The target is a bacterial Gfo/Idh/MocA family protein, possibly a single domain of it.

Target sequence: MKLAIIGLGVMGKNHYTELKKENINLYCFDIVKADFLSKDDNFYLDLDELIKNDLDAAIIATPTKFHFDIFVKIHKKVKNILIEKPLSFNLEQAYKIKELAKNNNVCVGFCERFNPVSLAFKELLKENEEILYAKFIRASSYPARISDVGVDMDLSVHDIDLANFFGIKSTFEISKNYKNNLCSSIKLNSNKLDILASWEFNCKIRRAFINTNLASYELDFLNSKLFKNNEEIKITLSSSLKQEHKAFINLIKTNNMGFLANIDDAIYTQELLS

Starting minibinder sequence: SLKSSIRSVIQKLYDYHDQGDEDIPDDIKEQIKGWDGGLRSLANQAIKAIKDMDDDKFDAVIEKLQEAAEANN

In silico complex, binder last:
Amino acid sequence: MKLAIIGLGVMGKNHYTELKKENINLYCFDIVKADFLSKDDNFYLDLDELIKNDLDAAIIATPTKFHFDIFVKIHKKVKNILIEKPLSFNLEQAYKIKELAKNNNVCVGFCERFNPVSLAFKELLKENEEILYAKFIRASSYPARISDVGVDMDLSVHDIDLANFFGIKSTFEISKNYKNNLCSSIKLNSNKLDILASWEFNCKIRRAFINTNLASYELDFLNSKLFKNNEEIKITLSSSLKQEHKAFINLIKTNNMGFLANIDDAIYTQELLS
Amino acid sequence: SLKSSIRSVIQKLYDYHDQGDEDIPDDIKEQIKGWDGGLRSLANQAIKAIKDMDDDKFDAVIEKLQEAAEANN
Repeated sequence: MKLAIIGLGVMGKNHYTELKKENINLYCFDIVKADFLSKDDNFYLDLDELIKNDLDAAIIATPTKFHFDIFVKIHKKVKNILIEKPLSFNLEQAYKIKELAKNNNVCVGFCERFNPVSLAFKELLKENEEILYAKFIRASSYPARISDVGVDMDLSVHDIDLANFFGIKSTFEISKNYKNNLCSSIKLNSNKLDILASWEFNCKIRRAFINTNLASYELDFLNSKLFKNNEEIKITLSSSLKQEHKAFINLIKTNNMGFLANIDDAIYTQELLS
Repeated sequence: SLKSSIRSVIQKLYDYHDQGDEDIPDDIKEQIKGWDGGLRSLANQAIKAIKDMDDDKFDAVIEKLQEAAEANN
């Protein structure tokens, strides 16, 4: 299996480090050779030369502004493509990717789908179990890292996608606070789904409360706990990135998306925040 | 419980390894203040292994933390 990693920044490094543990022939690209590559690694400075290697798949982990141009260059040569979230810089590009991807397996890197709590909850849901109400809270103080986007684009995207992954979508009344010209708090409210993401809190909260026709659940992402009707469900701890890679490898082998977010999932999230 | 605390830290270590978010090791260090010195040392070794890109060391330390969690059933 020949897999390309396009972009060797923070996320590209994380993909490389985890995938080096697998029996996969990795092909790496950036505009500058990354220091973490070994001398035996297949590294390219020219994307046109990279895609001549009969690649089975590629991961696009560049800055968002390059996602579209890279996709256009590679999609006719590479069938299976994982694009790190967000899908593209804007909605116009997202719709064009959807149009161009008719002969591709494209997934988007919403890795929180593979959080052990998310996986455990998704696997517990019965076929006849319907979510009646859900509330997601993702709150903290301002991050120590410098952010070029507000909390809406940085954090709320994960809970919007997780709700969709769990089978609940909505249209919303949206309220935002701003500080220093960036979104500091966002509320998405509806009759069946409420999502709060905020940097205005004095502590960290990352929880979902879900009521179905059969049970009530609490998902505690900070402590990696799942409760059904107030009873703790034992969950298996794992690397979310490793589980995402297992799903992507399965996509390459079987054409089955499994739990991976597709282009329509990514467009749904991006439209809500546009 | 101690088992629950160790399991929570193991997952935070996986998340730090996956994401590289430097807020995560601060959260871990706050959570482990009440642990015995041996367990705190294991958690700090895992953090250092991530920073050093030493995946063999990271995997070995995670296994020891998993064993410690099961021992505190």

All structures and effects on binding described here were predicted by computer rather than measured.

## Step 1: position 11

Binder Gln11, in helix 1, was mutated to Leu. The glutamine had rested against target Pro116, Ser224 and Leu237 and hydrogen-bonded to the backbone of Ser238. The calculation strongly disfavored the mutation, and the starting design remained the template. The variant could not be placed reliably on the target. Leucine has no amide, so the loss of the backbone hydrogen bond was a likely cause.

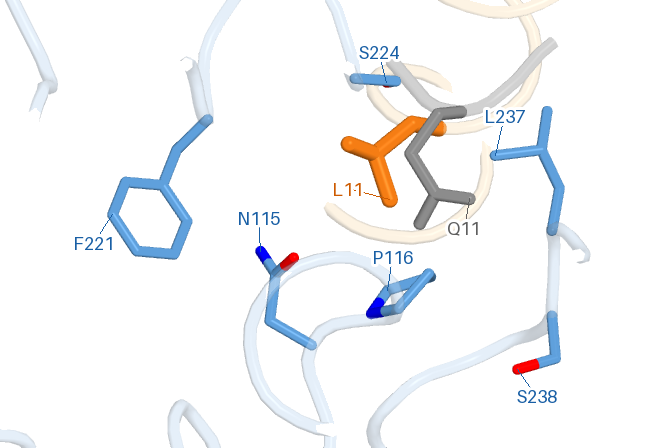
Gln11 to Leu, with the old side chain in gray, the new one in orange and target residues, including Pro116, Ser224, Leu237 and Ser238, in blue. In every panel, a dashed line is a polar contact in that particular model; only those that persist from model to model count as bonds in the text.

## Step 2: position 55

In binder helix 4, Asp55 to Thr replaced a residue that lay against target Lys21 and formed a salt bridge with it. The calculation was indifferent, and the template kept Asp55. Threonine still touched Lys21 without the charge pairing, which suggested that this salt bridge added little.

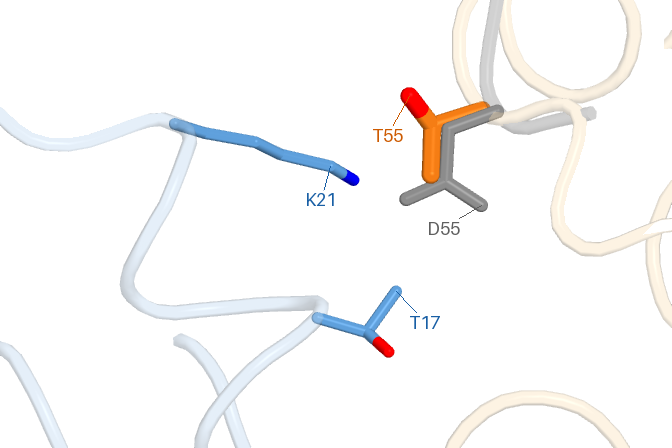
Asp55 to Thr, beside target Thr17 and Lys21.

## Step 3: positions 7 and 55

This step combined Arg7 to Glu in binder helix 1 with Asp55 to Tyr. Arg7 had hydrogen-bonded to the backbone of target Ile235 and leaned on Leu237, while Asp55 had paired with target Lys21. The combination was disfavored and dropped.

Glu7 kept the Leu237 contact and formed a salt bridge with target Lys225. Tyr55 lay against target Thr17 and Lys21, and binder His17 gained contact with target Glu18. Glutamate cannot donate a hydrogen bond to a backbone carbonyl, which may have outweighed these gains, although the tyrosine could also have been responsible.

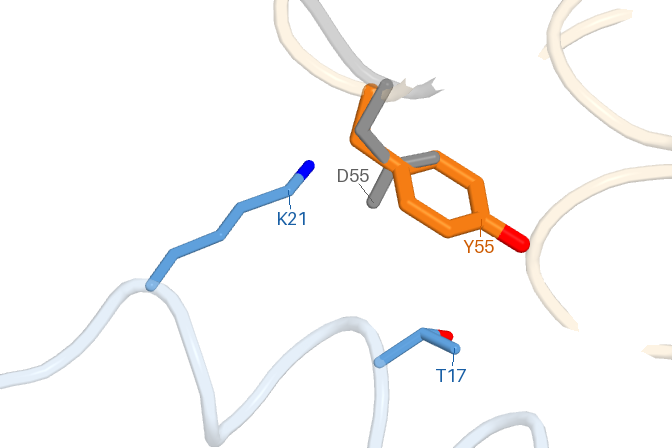
Asp55 to Tyr, beside target Thr17 and Lys21.

## Step 4: positions 10 and 19

Binder helix 1 received Ile10 to Tyr and Gln19 to Met. Ile10 had sat against target Leu237, whereas Gln19 had only grazed target Val10, Asn14 and Glu112. The pair was heavily disfavored relative to the template, and no dependable binding mode emerged. A tyrosine may have been too bulky beside Leu237, but this step did not separate the two mutations.

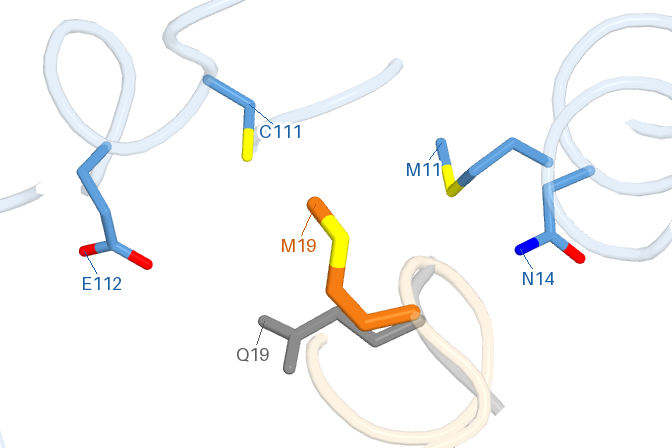
Gln19 to Met, with target Met11, Asn14, Cys111 and Glu112.

## Step 5: positions 7 and 18

Arg7 to Leu was paired with Asp18 to Asn, both in binder helix 1. Arg7 had engaged target Ile235 and Leu237. Asp18, though near the like charge of target Glu18, had hydrogen-bonded to target Ser239 and the backbone of Ser240 and Leu241, and through its own backbone to target Asn14.

The calculation disfavored this variant by a wide margin and left its position on the target uncertain. Leucine cannot make arginine's hydrogen bond, and asparagine is generally a weaker partner than aspartate for a run of backbone NH groups. Either loss could have explained the result.

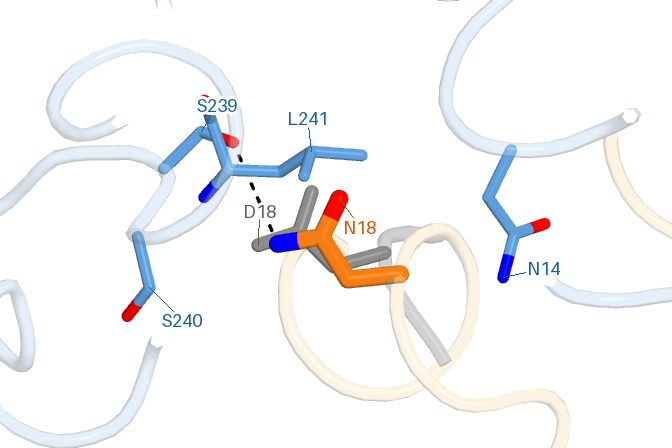
Asp18 to Asn, with target Asn14, Ser239, Ser240 and Leu241.

## Step 6: positions 4 and 53

The binder mutations were Ser4 to Trp in helix 1 and Met53 to Asp in a loop. Ser4 had brushed target Lys225, and Met53 had nestled against target Lys13 and Phe36. Together they were strongly disfavored, so the template stood.

Trp4 made only glancing contact with target Glu232 and Lys234. Asp53 formed a salt bridge with Lys13 but gave up Phe36. Binder Lys12 also lost its hydrogen bond to the backbone of target Leu222, and binder Asp18 its close fit against target Ser239. A charge pair was plausibly a poor exchange for methionine's nonpolar contacts, though Trp4 may have shared the blame.

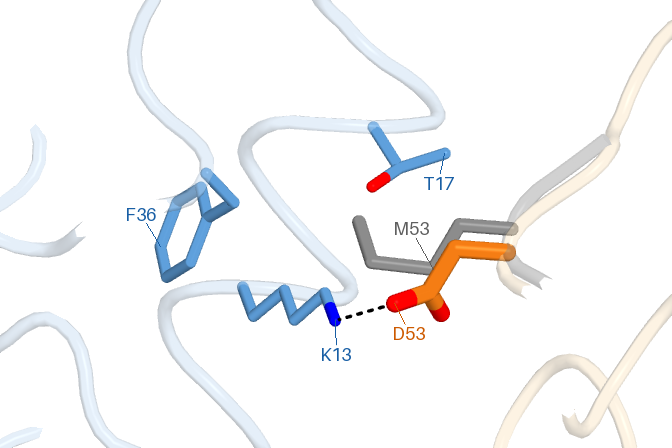
Met53 to Asp, with target Lys13, Thr17 and Phe36.

## Step 7: position 7

Binder Arg7, the partner of target Ile235 and Leu237, was mutated to Lys. The calculation strongly disfavored the change and gave no trustworthy arrangement of the complex. Because the positive charge was preserved, the position probably depended on the reach and hydrogen-bonding geometry of the guanidinium group, a reading consistent with the earlier Glu and Leu variants.

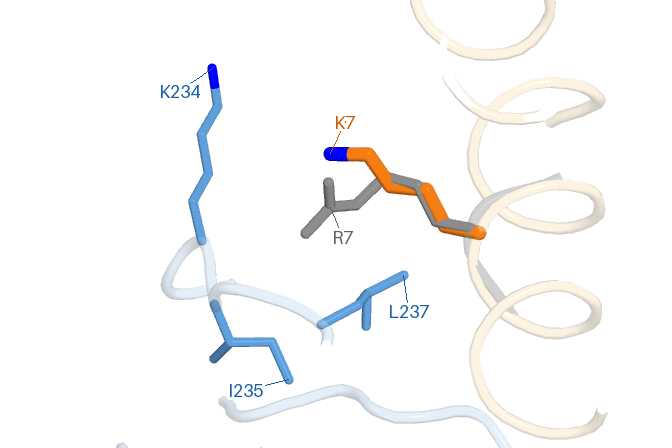
Arg7 to Lys, with target Lys234, Ile235 and Leu237.

## Step 8: position 17

His17 to Lys altered a residue of binder helix 1 that had only skimmed target Asn14, Thr17, Glu18 and Lys21. This mutation was favored by the calculation and entered the template. Lys17 formed a salt bridge with Glu18. The longer, reliably charged side chain apparently gained more from that pairing than it lost by approaching the positive Lys21.

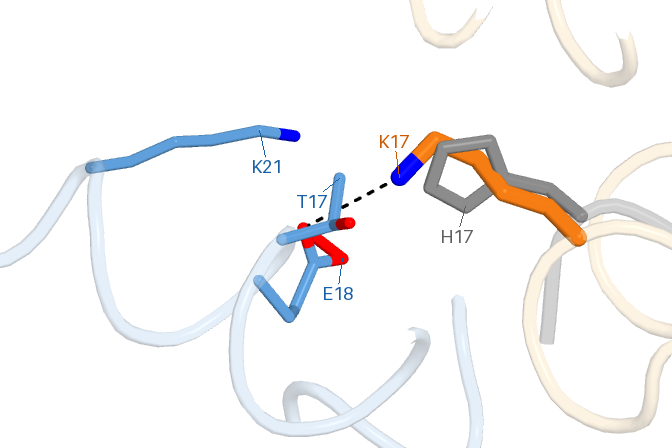
His17 to Lys, with target Thr17, Glu18 and Lys21.

## Step 9: position 35

Trp35, a binder loop residue with no lasting target contact, was mutated to Phe. The calculation disfavored it, and tryptophan stayed. Phe35 likewise made no lasting contact. Elsewhere, binder Asp59 gained a salt bridge with target Lys21 and binder Lys17 was no longer close to that charge, but binder Lys12 lost its bond to target Leu222 and binder Asp18 fitted less closely against target Ser239. Direct contacts did not explain the result; the larger ring may have supported the binder's own fold.

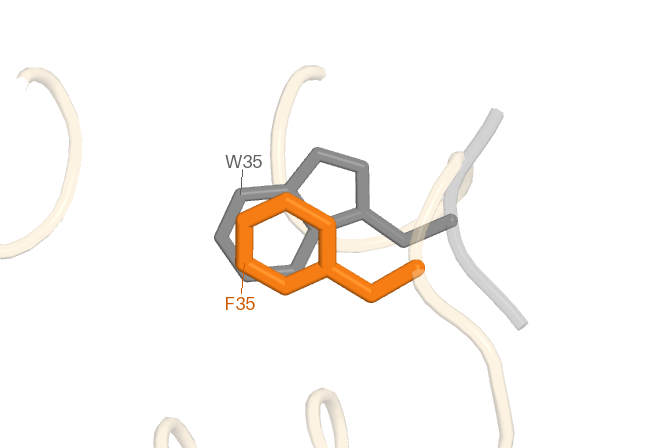
Trp35 to Phe, with no target residue close enough to be drawn.

## Step 10: positions 55 and 66

Binder helix 4 received Asp55 to Thr and Gln66 to Phe. Asp55 had paired with target Lys21 while lying near the like charge of target Glu18, and Gln66 had no persistent partner on the target. The calculation favored the pair, and both were carried forward.

Thr55 stayed against Lys21, and Phe66 reached target Leu237. Binder Gln11 and Tyr14 lost contact with that leucine, and binder Lys12 lost its bond to target Leu222. Since Thr55 alone had been neutral in step 2, the new hydrophobic contact was the likelier source of the gain. That test used an earlier template, however, so relief of repulsion from Glu18 could also have helped.

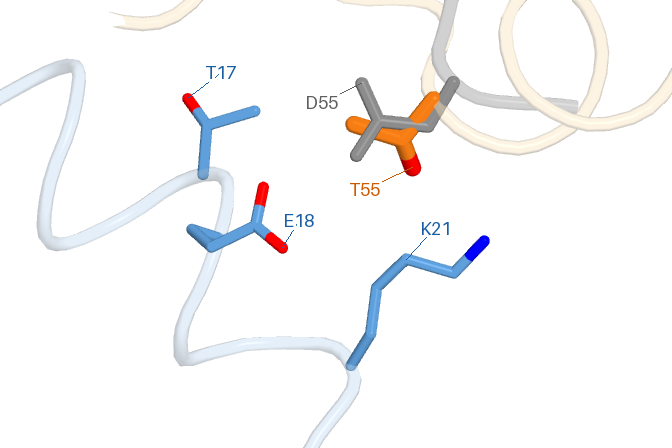
Asp55 to Thr, with target Thr17, Glu18 and Lys21.

## Step 11: position 15

In binder helix 1, Asp15 to Ser replaced a side chain in marginal contact with target Ser240. It was strongly disfavored and not kept. Ser15 had no stable target contact, while binder Lys12 came to rest on target Leu222. These small shifts did not account for so large an effect, which may have involved helix stability or longer-range electrostatics.

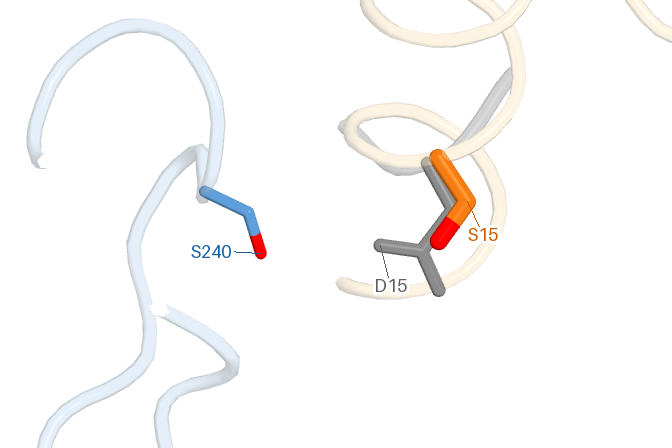
Asp15 to Ser, near target Ser240.

## Step 12: position 25

Pro25 to Ala changed a residue in binder helix 2 that made no sustained contact with the target. Favored by the calculation, the variant became the template. Ala25 made no such contact either, but binder Glu22 now lay against target Arg145, binder Asp23 formed a salt bridge with that arginine, and binder Lys12 regained its bond to target Leu222. Removing proline's backbone constraint probably let this acidic stretch settle toward Arg145.

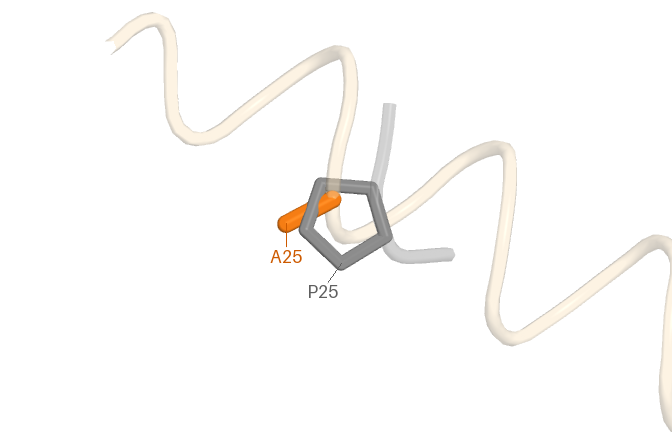
Pro25 to Ala, with no target residue near enough to be shown.

## Step 13: position 14

Binder Tyr14, which in this template stretched from helix 1 across target Leu237, Ser238 and Ser239, was mutated to Glu. The calculation sharply disfavored the mutation. Glu14 retained only the Ser239 contact, suggesting that a flexible, charged side chain could not cover this loop as the broad aromatic ring had.

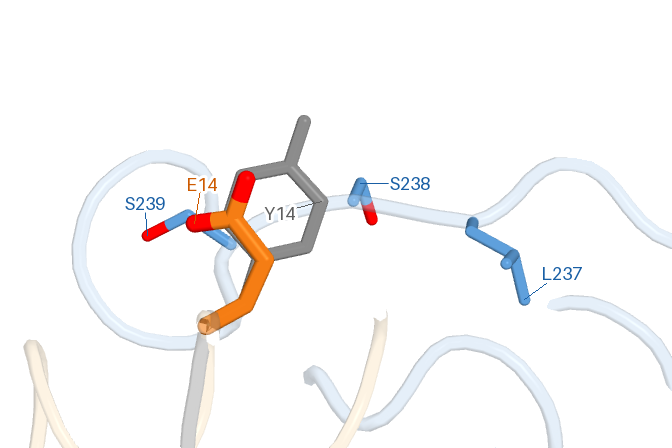
Tyr14 to Glu, with target Leu237, Ser238 and Ser239.

## Step 14: positions 19 and 66

This step joined Gln19 to Met with Phe66 to Leu. Binder Gln19 had lightly touched target Val10, Met11, Asn14 and Glu112, and binder Phe66 had rested on target Leu237. The pair was neither favored nor disfavored, leaving the template unchanged.

Met19 kept the same faint contacts, and Leu66 no longer held on to Leu237. Either the phenylalanine contact mattered less than step 10 implied, or methionine made up for its loss. The apparent tolerance of Met19 also pointed to Tyr10 as the likelier problem in step 4.

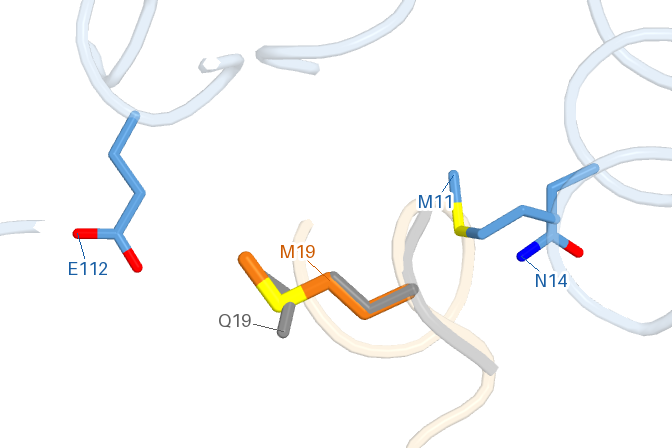
Gln19 to Met, with target Met11, Asn14 and Glu112.

## Step 15: position 23

Asp23 to Trp replaced a residue of binder helix 2 that had formed a salt bridge with target Arg145. The calculation disfavored it. Trp23 only just reached target Lys204, and other links disappeared: binder Asp26 with target Arg145, binder Asp59 with target Lys21, and binder Lys12 with target Leu222. A large neutral ring seemed less suited than a carboxylate to this basic patch.

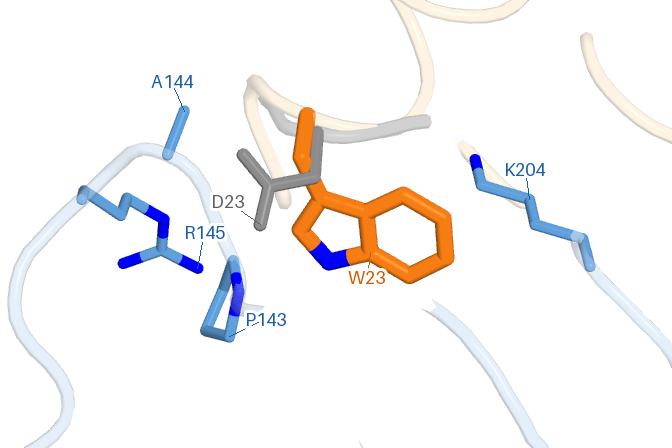
Asp23 to Trp, with target Pro143, Ala144, Arg145 and Lys204.

## Step 16: positions 23 and 66

Asp23 to Ile and Phe66 to Ser changed binder residues that had engaged target Arg145 and Leu237, respectively. The combination was disfavored relative to the template.

Ile23 lay against target Ser140, Pro143 and Lys204, while Ser66 had no steady partner. Binder Gln19 gained contact with target Cys111 and a hydrogen bond to Glu112. Binder Lys12 touched target Leu222 without its hydrogen bond, binder Asp18 sat less snugly on target Ser239, and binder Asp26 again lost target Arg145. As with tryptophan, losing the Arg145 salt bridges was a plausible cause, though Ser66 may have contributed.

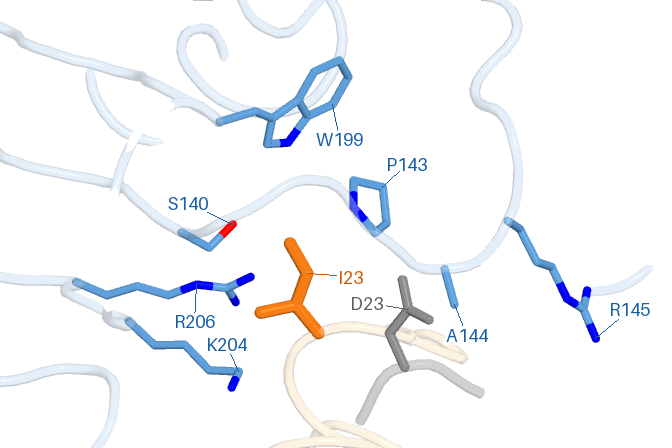
Asp23 to Ile, with target residues including Ser140, Pro143, Arg145 and Lys204.

## The resulting design

The best design was the template from step 12, carrying His17 to Lys, Pro25 to Ala, Asp55 to Thr and Gln66 to Phe. The calculation strongly favored it over the start, and its interface was predicted with confidence.

Final sequence: SLKSSIRSVIQKLYDYKDQGDEDIADDIKEQIKGWDGGLRSLANQAIKAIKDMDTDKFDAVIEKLFEAAEANN

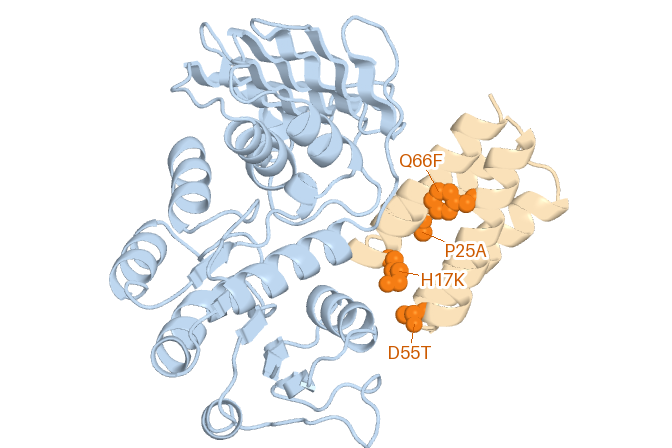
The whole final complex, with the target in pale blue, the binder in pale orange and the side chains that differ from the start as orange spheres.

## What the predictions favored

The predictions favored a binder whose helix 1 followed target residues Ile235 to Leu241. Binder Arg7, Gln11 and Asp18 supplied hydrogen bonds to the target backbone, with a compact hydrophobic residue at position 10 and an aromatic ring at 14 covering the surface around target Leu237. Single mutations supported the roles of positions 7, 11 and 14, whereas the evidence for 10 and 18 came from pairs.

Around this core, the calculation preferred a lysine at binder position 17 facing target Glu18, and acidic residues at 23 and 26 facing target Arg145, with alanine rather than proline at 25. Less certainly, it favored nonpolar side chains at 53, against target Phe36, and at 66, near target Leu237. Position 55 did not need a charge.

The changes to avoid were those that disturbed the hydrogen bonds to the target backbone, even Arg7 to Lys, or that put an acid in place of binder Tyr14 or, probably, Met53. Binder Asp15 and Trp35 were also best retained, despite having little or no predicted contact with the target.